Fitting a minibinder to an archaeal type I restriction enzyme R domain

A surface that mixes greasy side chains, exposed backbone and charges of both signs poses an awkward problem: a binder must cover the first, hydrogen-bond to the second and avoid repulsion from the third. Such a site lay on this target, an archaeal protein containing the N-terminal domain of a type I restriction enzyme R protein. All structures and outcomes here came from computational prediction, and real binding may differ.

Target sequence: MKVTKEKQLYEVIKERLEEILKAKFNDFYLEITADTGFSNKLKSEIPRGREIIFNFLKKARPDITGFVKENSFSYFIVVEIKSSSIELDDIYQTKKYAQLLEAKYVLLISTNEIPEEIKRLDKAIYPYLLEGCYGYERIVLVHFDINKKRIC

Starting binder sequence: ERERERERDFFLVQVYSSSGSSFSFFVAFAFARALSSSNKNKRVFLKFAPDNTIYVYARDDDDDDERRR

The predicted pose of the binder on its target:
Amino acid sequence: MKVTKEKQLYEVIKERLEEILKAKFNDFYLEITADTGFSNKLKSEIPRGREIIFNFLKKARPDITGFVKENSFSYFIVVEIKSSSIELDDIYQTKKYAQLLEAKYVLLISTNEIPEEIKRLDKAIYPYLLEGCYGYERIVLVHFDINKKRIC
Amino acid sequence: ERERERERDFFLVQVYSSSGSSFSFFVAFAFARALSSSNKNKRVFLKFAPDNTIYVYARDDDDDDERRR
């Protein structure tokens, strides 16, 4: 059931992210890429000469991949989703995907609280742990508690 | 487990990034807007913590029936 629960989580998060993107972007696209290869629509946004990256994304891909179009340029979005606490290796896996896709917008989302030790590490090292791809936005960690709708 | 009527606040989303991230603010505000639209009987607020965490939380409005009745 873990696989089914994660797939439902991906769909919920994708829907929320689409609501978020509509607030800022007129033209965007997201697809779930955890268990399926990249669509032709997504592949067509990779600059010519960089197709080699797909050889390294055959078995492991971001959970959600997409792009926004800004002034006729495409900027990639990478989203990694965890149903457990974010660990250091998760951040480096996210950085790997972001680097390969030259993602401008990068999210690592967990249903668990963001560990204090990760925040402390980010502040203690230089350059920042969450530094994004060349000149782009920093990685954003999100705790998204989809089960905390009930009143406590 | 009984619910506590006095504790209406709960955090729905927490957003963290390195100091100086403008994208983290966009993400937090956008989540707050989306959650407000989805939860019309709740008011959604932001709290900016000193450690660069932004909390998106809702205040349960048990009188939200006033808005719909």

The 69-residue binder laid its first strand along the target's strand around L141 and H143, and its first helix against the target's I20, L107 and V140. Every mutation below was in the binder, and each design was built on and compared with the working design, the best up to that point.

1. F10Q scored about level with the starting binder, which remained the working design. In the first strand, F10 had rested on the target's K148, whereas glutamine hydrogen-bonded to neighboring K149. Trading packing for a polar contact apparently mattered little here.

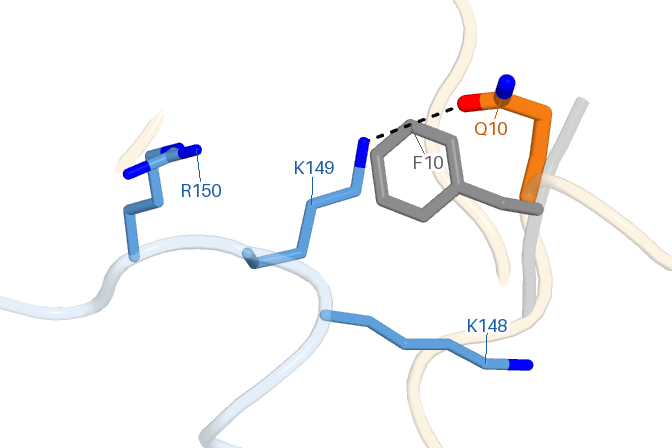
F10Q beside target K148, K149 and R150, with the old side chain gray, the new one orange and target residues blue. Each close-up shows one of several predicted models, with close polar atoms joined by dashes; the description keeps to bonds found in a majority of the models.

2. With E3D, S17E and Y55H, the design was expected to be a far weaker binder. Loop residue S17 had hydrogen-bonded to the backbone of target I139 and touched V140, while E3 had no lasting contact and Y55 only grazed target K119. A larger, charged residue may not have fitted at 17, but no reliable complex emerged to show the cause.

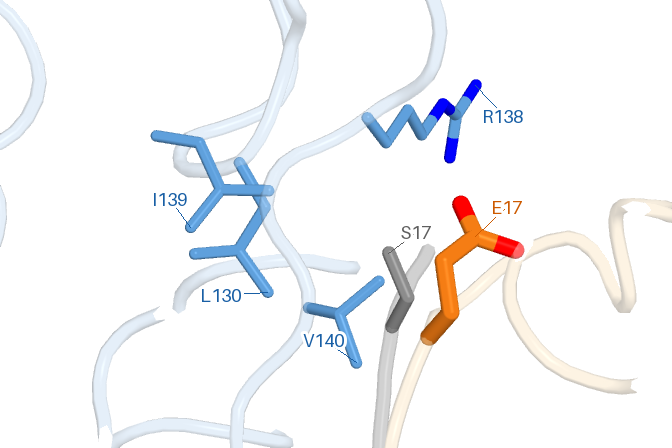
S17E with target R138, I139 and V140.

3. S22R and T53Y together scored far below the working design. S22 had lightly brushed target E137, and T53, in the third strand, had hydrogen-bonded to target K119. A bulky ring could have disturbed that bond, though the binder's placement became too uncertain to blame either mutation.

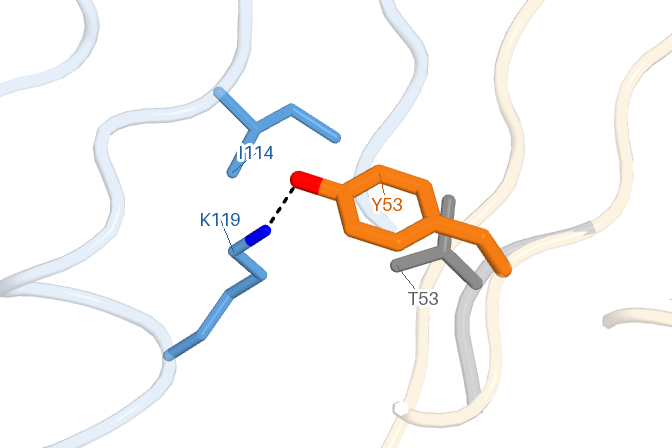
T53Y near target I114 and K119.

4. Combining F10Y, L12A and L35I left the score essentially unchanged, and none was kept. The ring at 10 moved from target K148 to R150, position 12 lost its backbone hydrogen bond to target D145, and helix position 35 still made no steady contact. This end of the strand seemed forgiving.

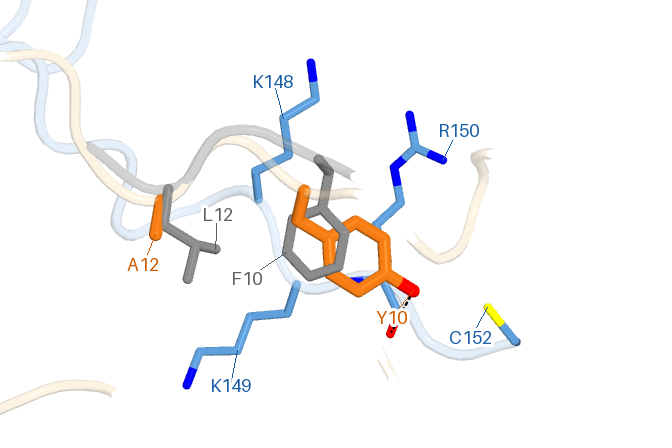
F10Y and L12A near target K148, K149, R150 and C152.

5. The design carrying L12R, F23S and F26M was far inferior by the score. R12 preserved the backbone bond to target D145, but the helix gave up much of its packing. F23 had covered target Y105, L107, E137 and V140, whereas serine only hydrogen-bonded to E137. F26 had lain on target I20 and K24, whereas methionine scarcely reached K24. Uncovering this largely nonpolar surface was the likely cost.

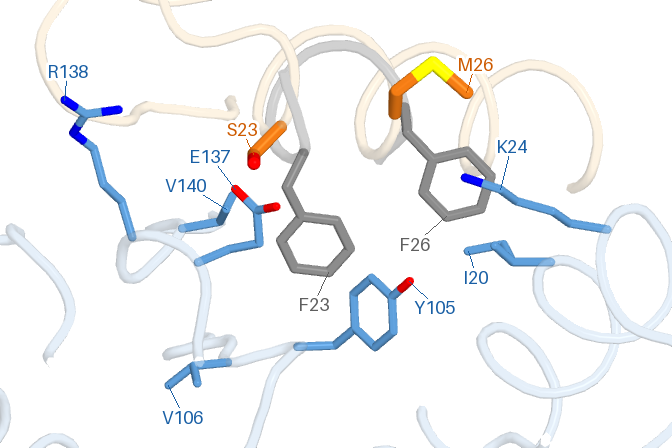
F23S and F26M facing target I20, K24, Y105, E137 and V140.

6. F23L with S38Y scored below the working design. Leucine kept part of the packing at 23 but lost target L107 and the backbone hydrogen bond to E137. Farther along the helix, Y38 settled against target R16, which serine had hardly reached. Leucine may have been too small to replace the ring, though it was not tested alone.

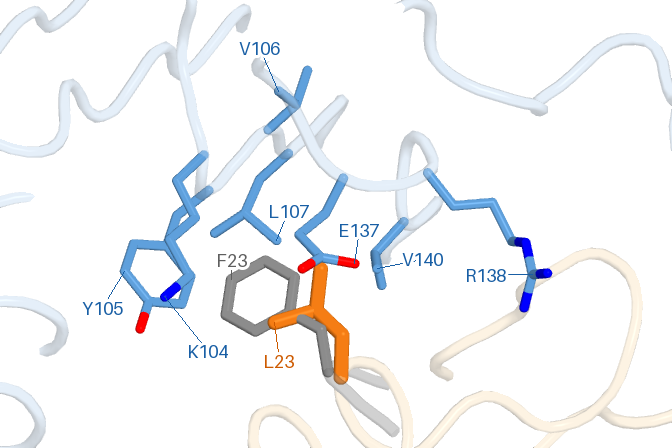
F23L among target Y105, L107, E137 and V140.

7. R4M made no appreciable difference to predicted binding and was dropped. Neither side chain at this loop position held a contact with the target.

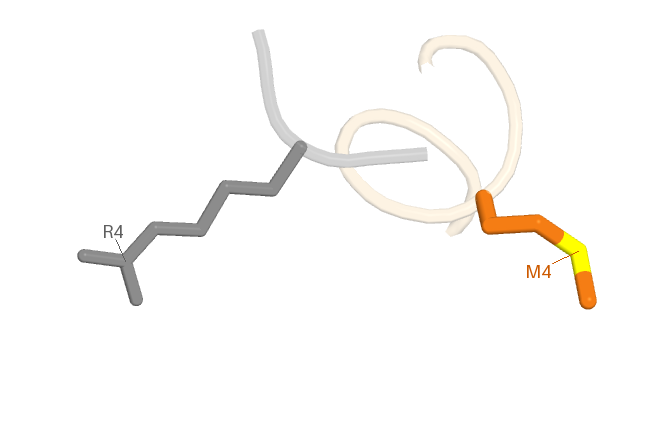
R4M, with the old binder laid onto the new pose and no target residue close enough to draw.

8. F10Y and F25Y roughly tied with the working design and were set aside. Y10 left target K148 to pack against and hydrogen-bond to R150, while helix position 25 stayed out of the interface. Again, a new hydrogen bond at 10 brought no evident gain.

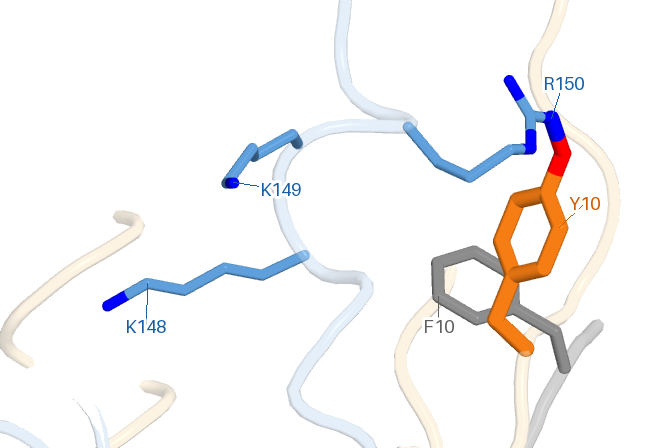
F10Y beside target K148, K149 and R150.

9. F10H, S19Q and S21L gave what was expected to be a weaker binder. H10 lost touch with the target. In the loop, Q19 leaned on target Y128 in place of a backbone hydrogen bond to R138, and L21 still touched R138. Binder S17 and S18 also lost contacts, suggesting that larger side chains had displaced this serine-rich loop.

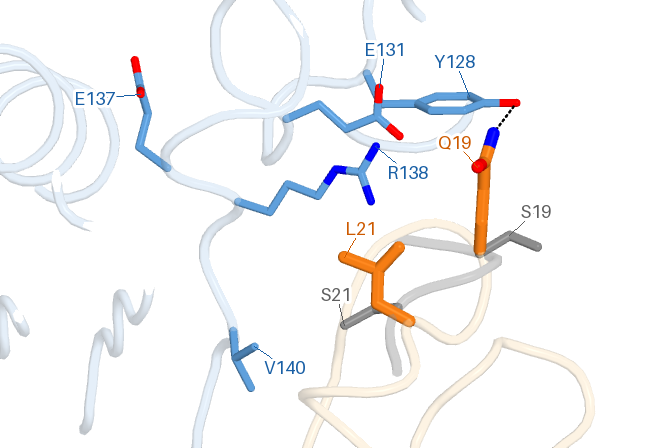
S19Q and S21L near target Y128, E137 and R138.

10. Q14E scored above the starting binder and became the working design. Glutamine had contacted only target H143. Glutamate kept the backbone pairing and packing there, and added a salt bridge to target K119, along with packing and a hydrogen bond to the backbone at I114. Binder D51 lost its own bridge to K119, so the lysine may simply have been better served by a carboxylate on the paired strand.

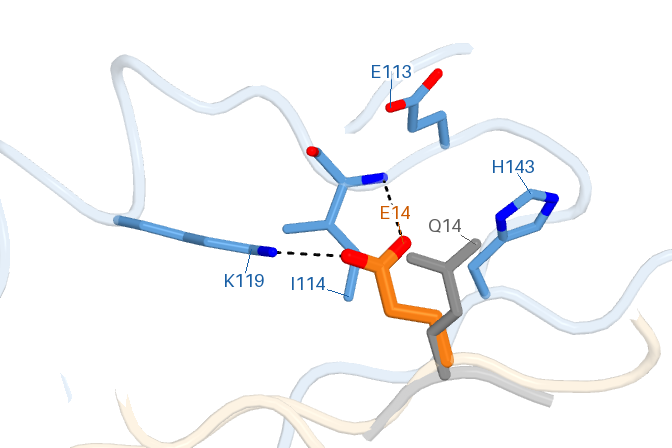
Q14E among target E113, I114, K119 and H143.

11. S21T was expected to make a much weaker binder. Threonine still touched target R138, but binder S19 lost its backbone hydrogen bond to that residue, and binder Y16 lost its bond to the backbone of target K119. One added methyl group may have been enough to reshape a tight loop.

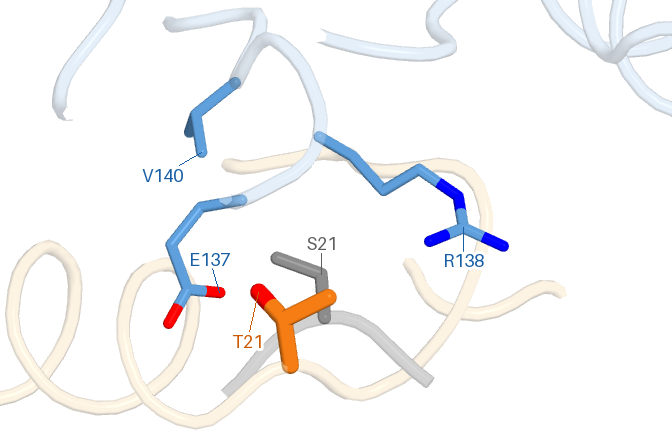
S21T with target E137, R138 and V140.

12. S36A was inferior by the score. This helix position had no steady target contact before or after. Binder E14 now lay near the like-charged target E113, but the contacts offered no clear explanation.

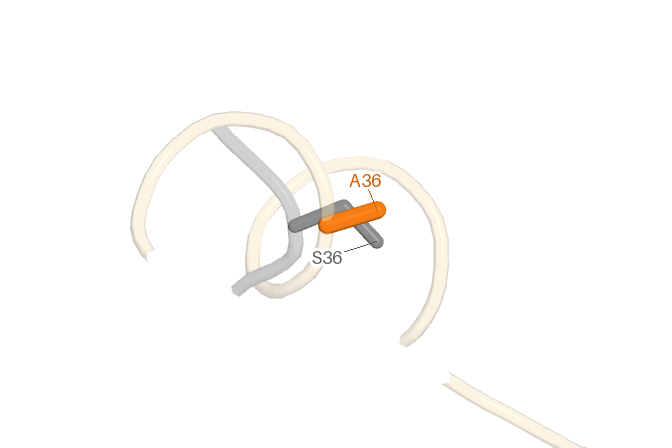
S36A, with no target residue close enough to draw.

13. Y16W plus S17T scored far below the working design. Tryptophan kept the backbone pairing with target L141, but lost packing on L141 and K123 and the hydrogen bonds to D122 and the K119 backbone. T17 retained serine's contacts, while binder S19 and S21 shifted their hold on target R138. Either added bulk could have strained the junction of strand and loop.

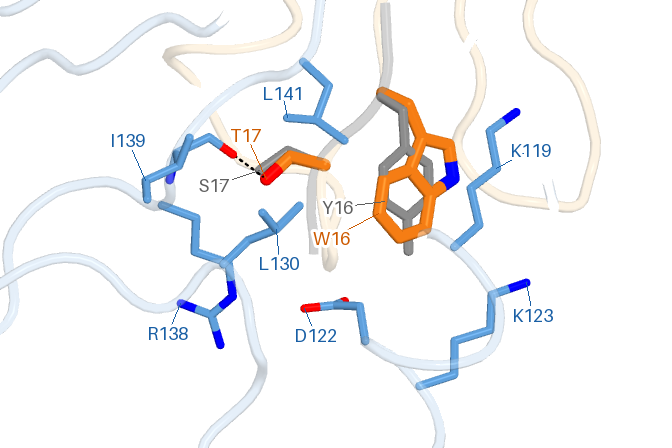
Y16W and S17T beside target K119, D122, L130, I139 and L141.

14. With F11L and Y16A, a far weaker binder was predicted, and no dependable complex formed. F11 had rested on target H143 and D145, and Y16 had filled the space among target K119, D122, K123, L130 and L141. Emptying that space was a plausible cause, although both rings were removed at once.

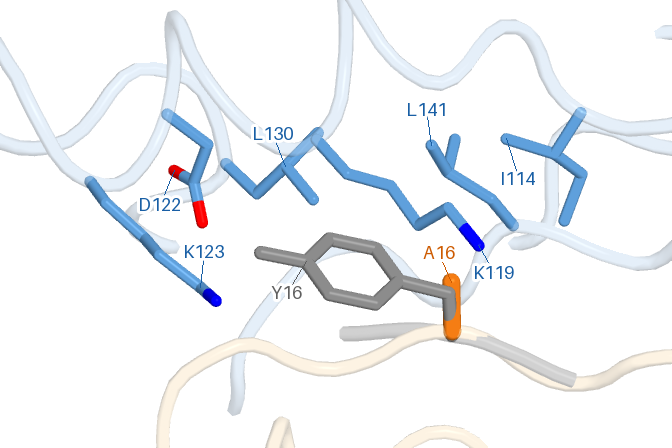
Y16A with target K119, D122, K123, L130 and L141.

15. A34S, S38R and K40P were jointly superior by the score, and all three entered the working design. Helix positions 34 and 38 had only skimmed the target. Now S34 hydrogen-bonded to target E19, and R38 formed salt bridges with E15 and E19 while lying against the like-charged R16. Loop position 40 stayed out of contact. Pairing with the acids probably helped, but no mutation was isolated.

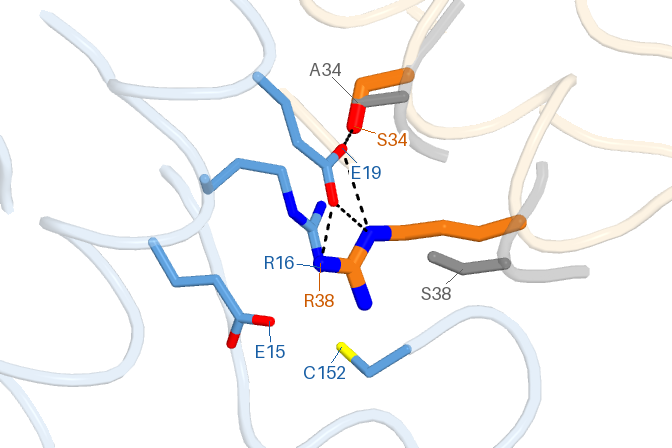
S38R and A34S facing target E15, R16 and E19.

16. Y16F with F31T scored on a par with the working design and was not adopted. F16 kept tyrosine's packing and backbone pairing without the hydroxyl's hydrogen bonds, suggesting that the ring mattered more. T31 barely reached target I20, where F31 had covered R16, I20, V142 and F144. Binder F26 gained target A23, but the contacts did not explain why so much lost packing was tolerated.

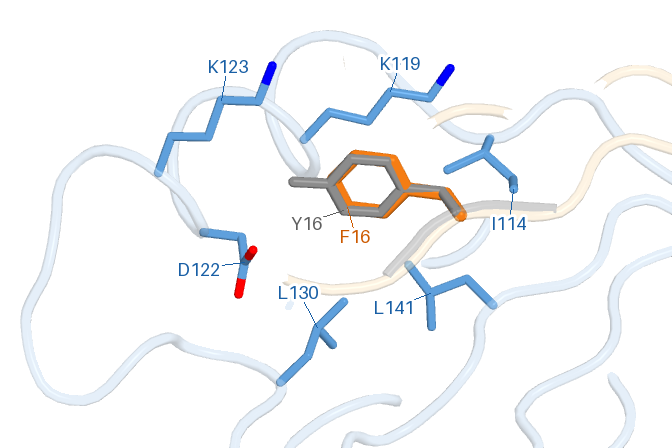
Y16F among target K119, D122, L130 and L141.

17. E14R and F23H made a design far inferior by the score. R14 held on to target H143 but lost I114 and the salt bridge, replacing lysine K119's partner with a like charge. The more polar H23 contacted only target E137, abandoning Y105, L107 and V140. Both changes could have contributed.

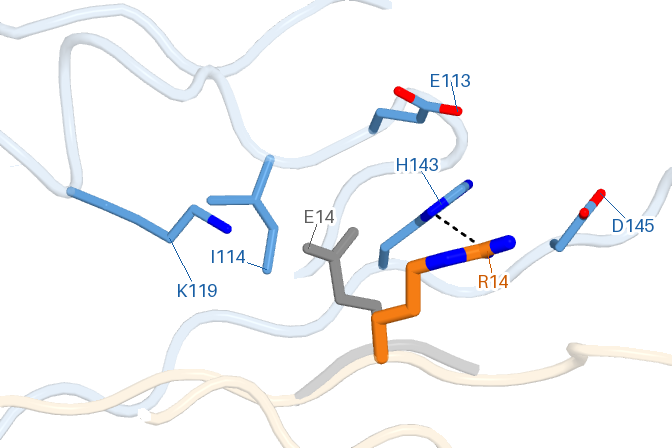
E14R near target I114, K119 and H143.

18. L35I with S37R was expected to be a stronger binder, and both were carried forward. I35 just reached target R16, I151 and C152, while helix position 37 still made no steady contact. Elsewhere, binder F26 gained target A23 and binder D51 bridged to target K123. The benefit may have been indirect, since L35I had brought no gain alongside other mutations in design 4.

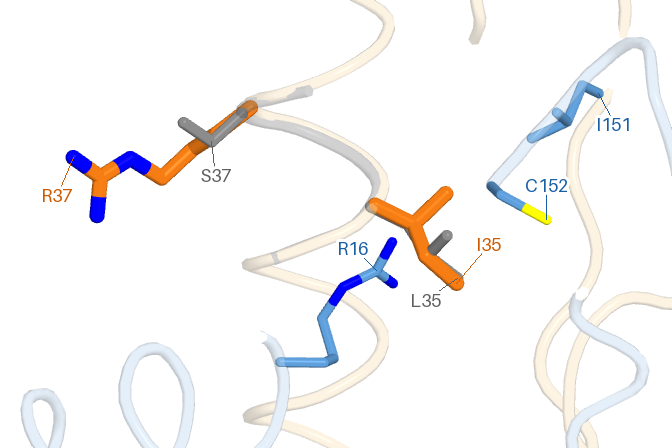
L35I and S37R with target R16, I151 and C152.

Design 18 was the best overall. Carrying Q14E, A34S, L35I, S37R, S38R and K40P, it scored far above the start, with a confidently predicted interface.

Final binder sequence: ERERERERDFFLVEVYSSSGSSFSFFVAFAFARSISRRNPNKRVFLKFAPDNTIYVYARDDDDDDERRR

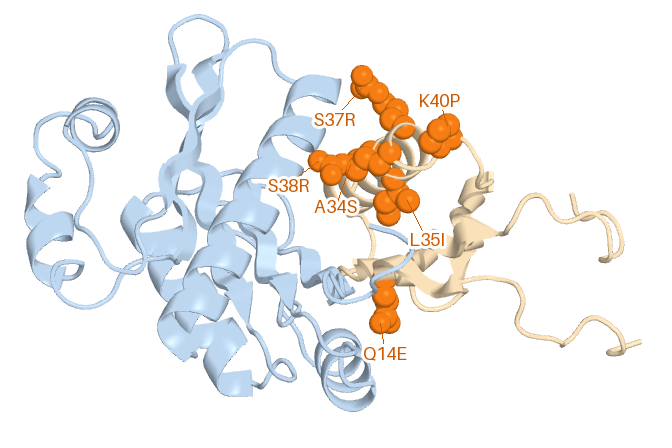
The final complex, with the target pale blue, the binder pale orange and side chains that differ from the start as orange spheres.

For this target, the predictions favored a binder strand paired with target L141 and H143, carrying glutamate at 14 to meet target K119 and a tyrosine or phenylalanine ring at 16 against target L130 and L141. They favored small serines at 17, 19 and 21 in the loop passing target R138. On the helix, the preferred pattern was phenylalanine at 23 over target Y105, L107 and V140, another at 26 over target I20, and serine at 34 with arginine at 38 toward target E19, though these were judged only in combinations. Binder positions 10, 12 and 31 appeared more tolerant. The changes to avoid, by these predictions, were extra bulk in the loop, even threonine at 21, and probably a positive charge at 14, a much larger or smaller residue at 16, or a smaller or more polar one at 23.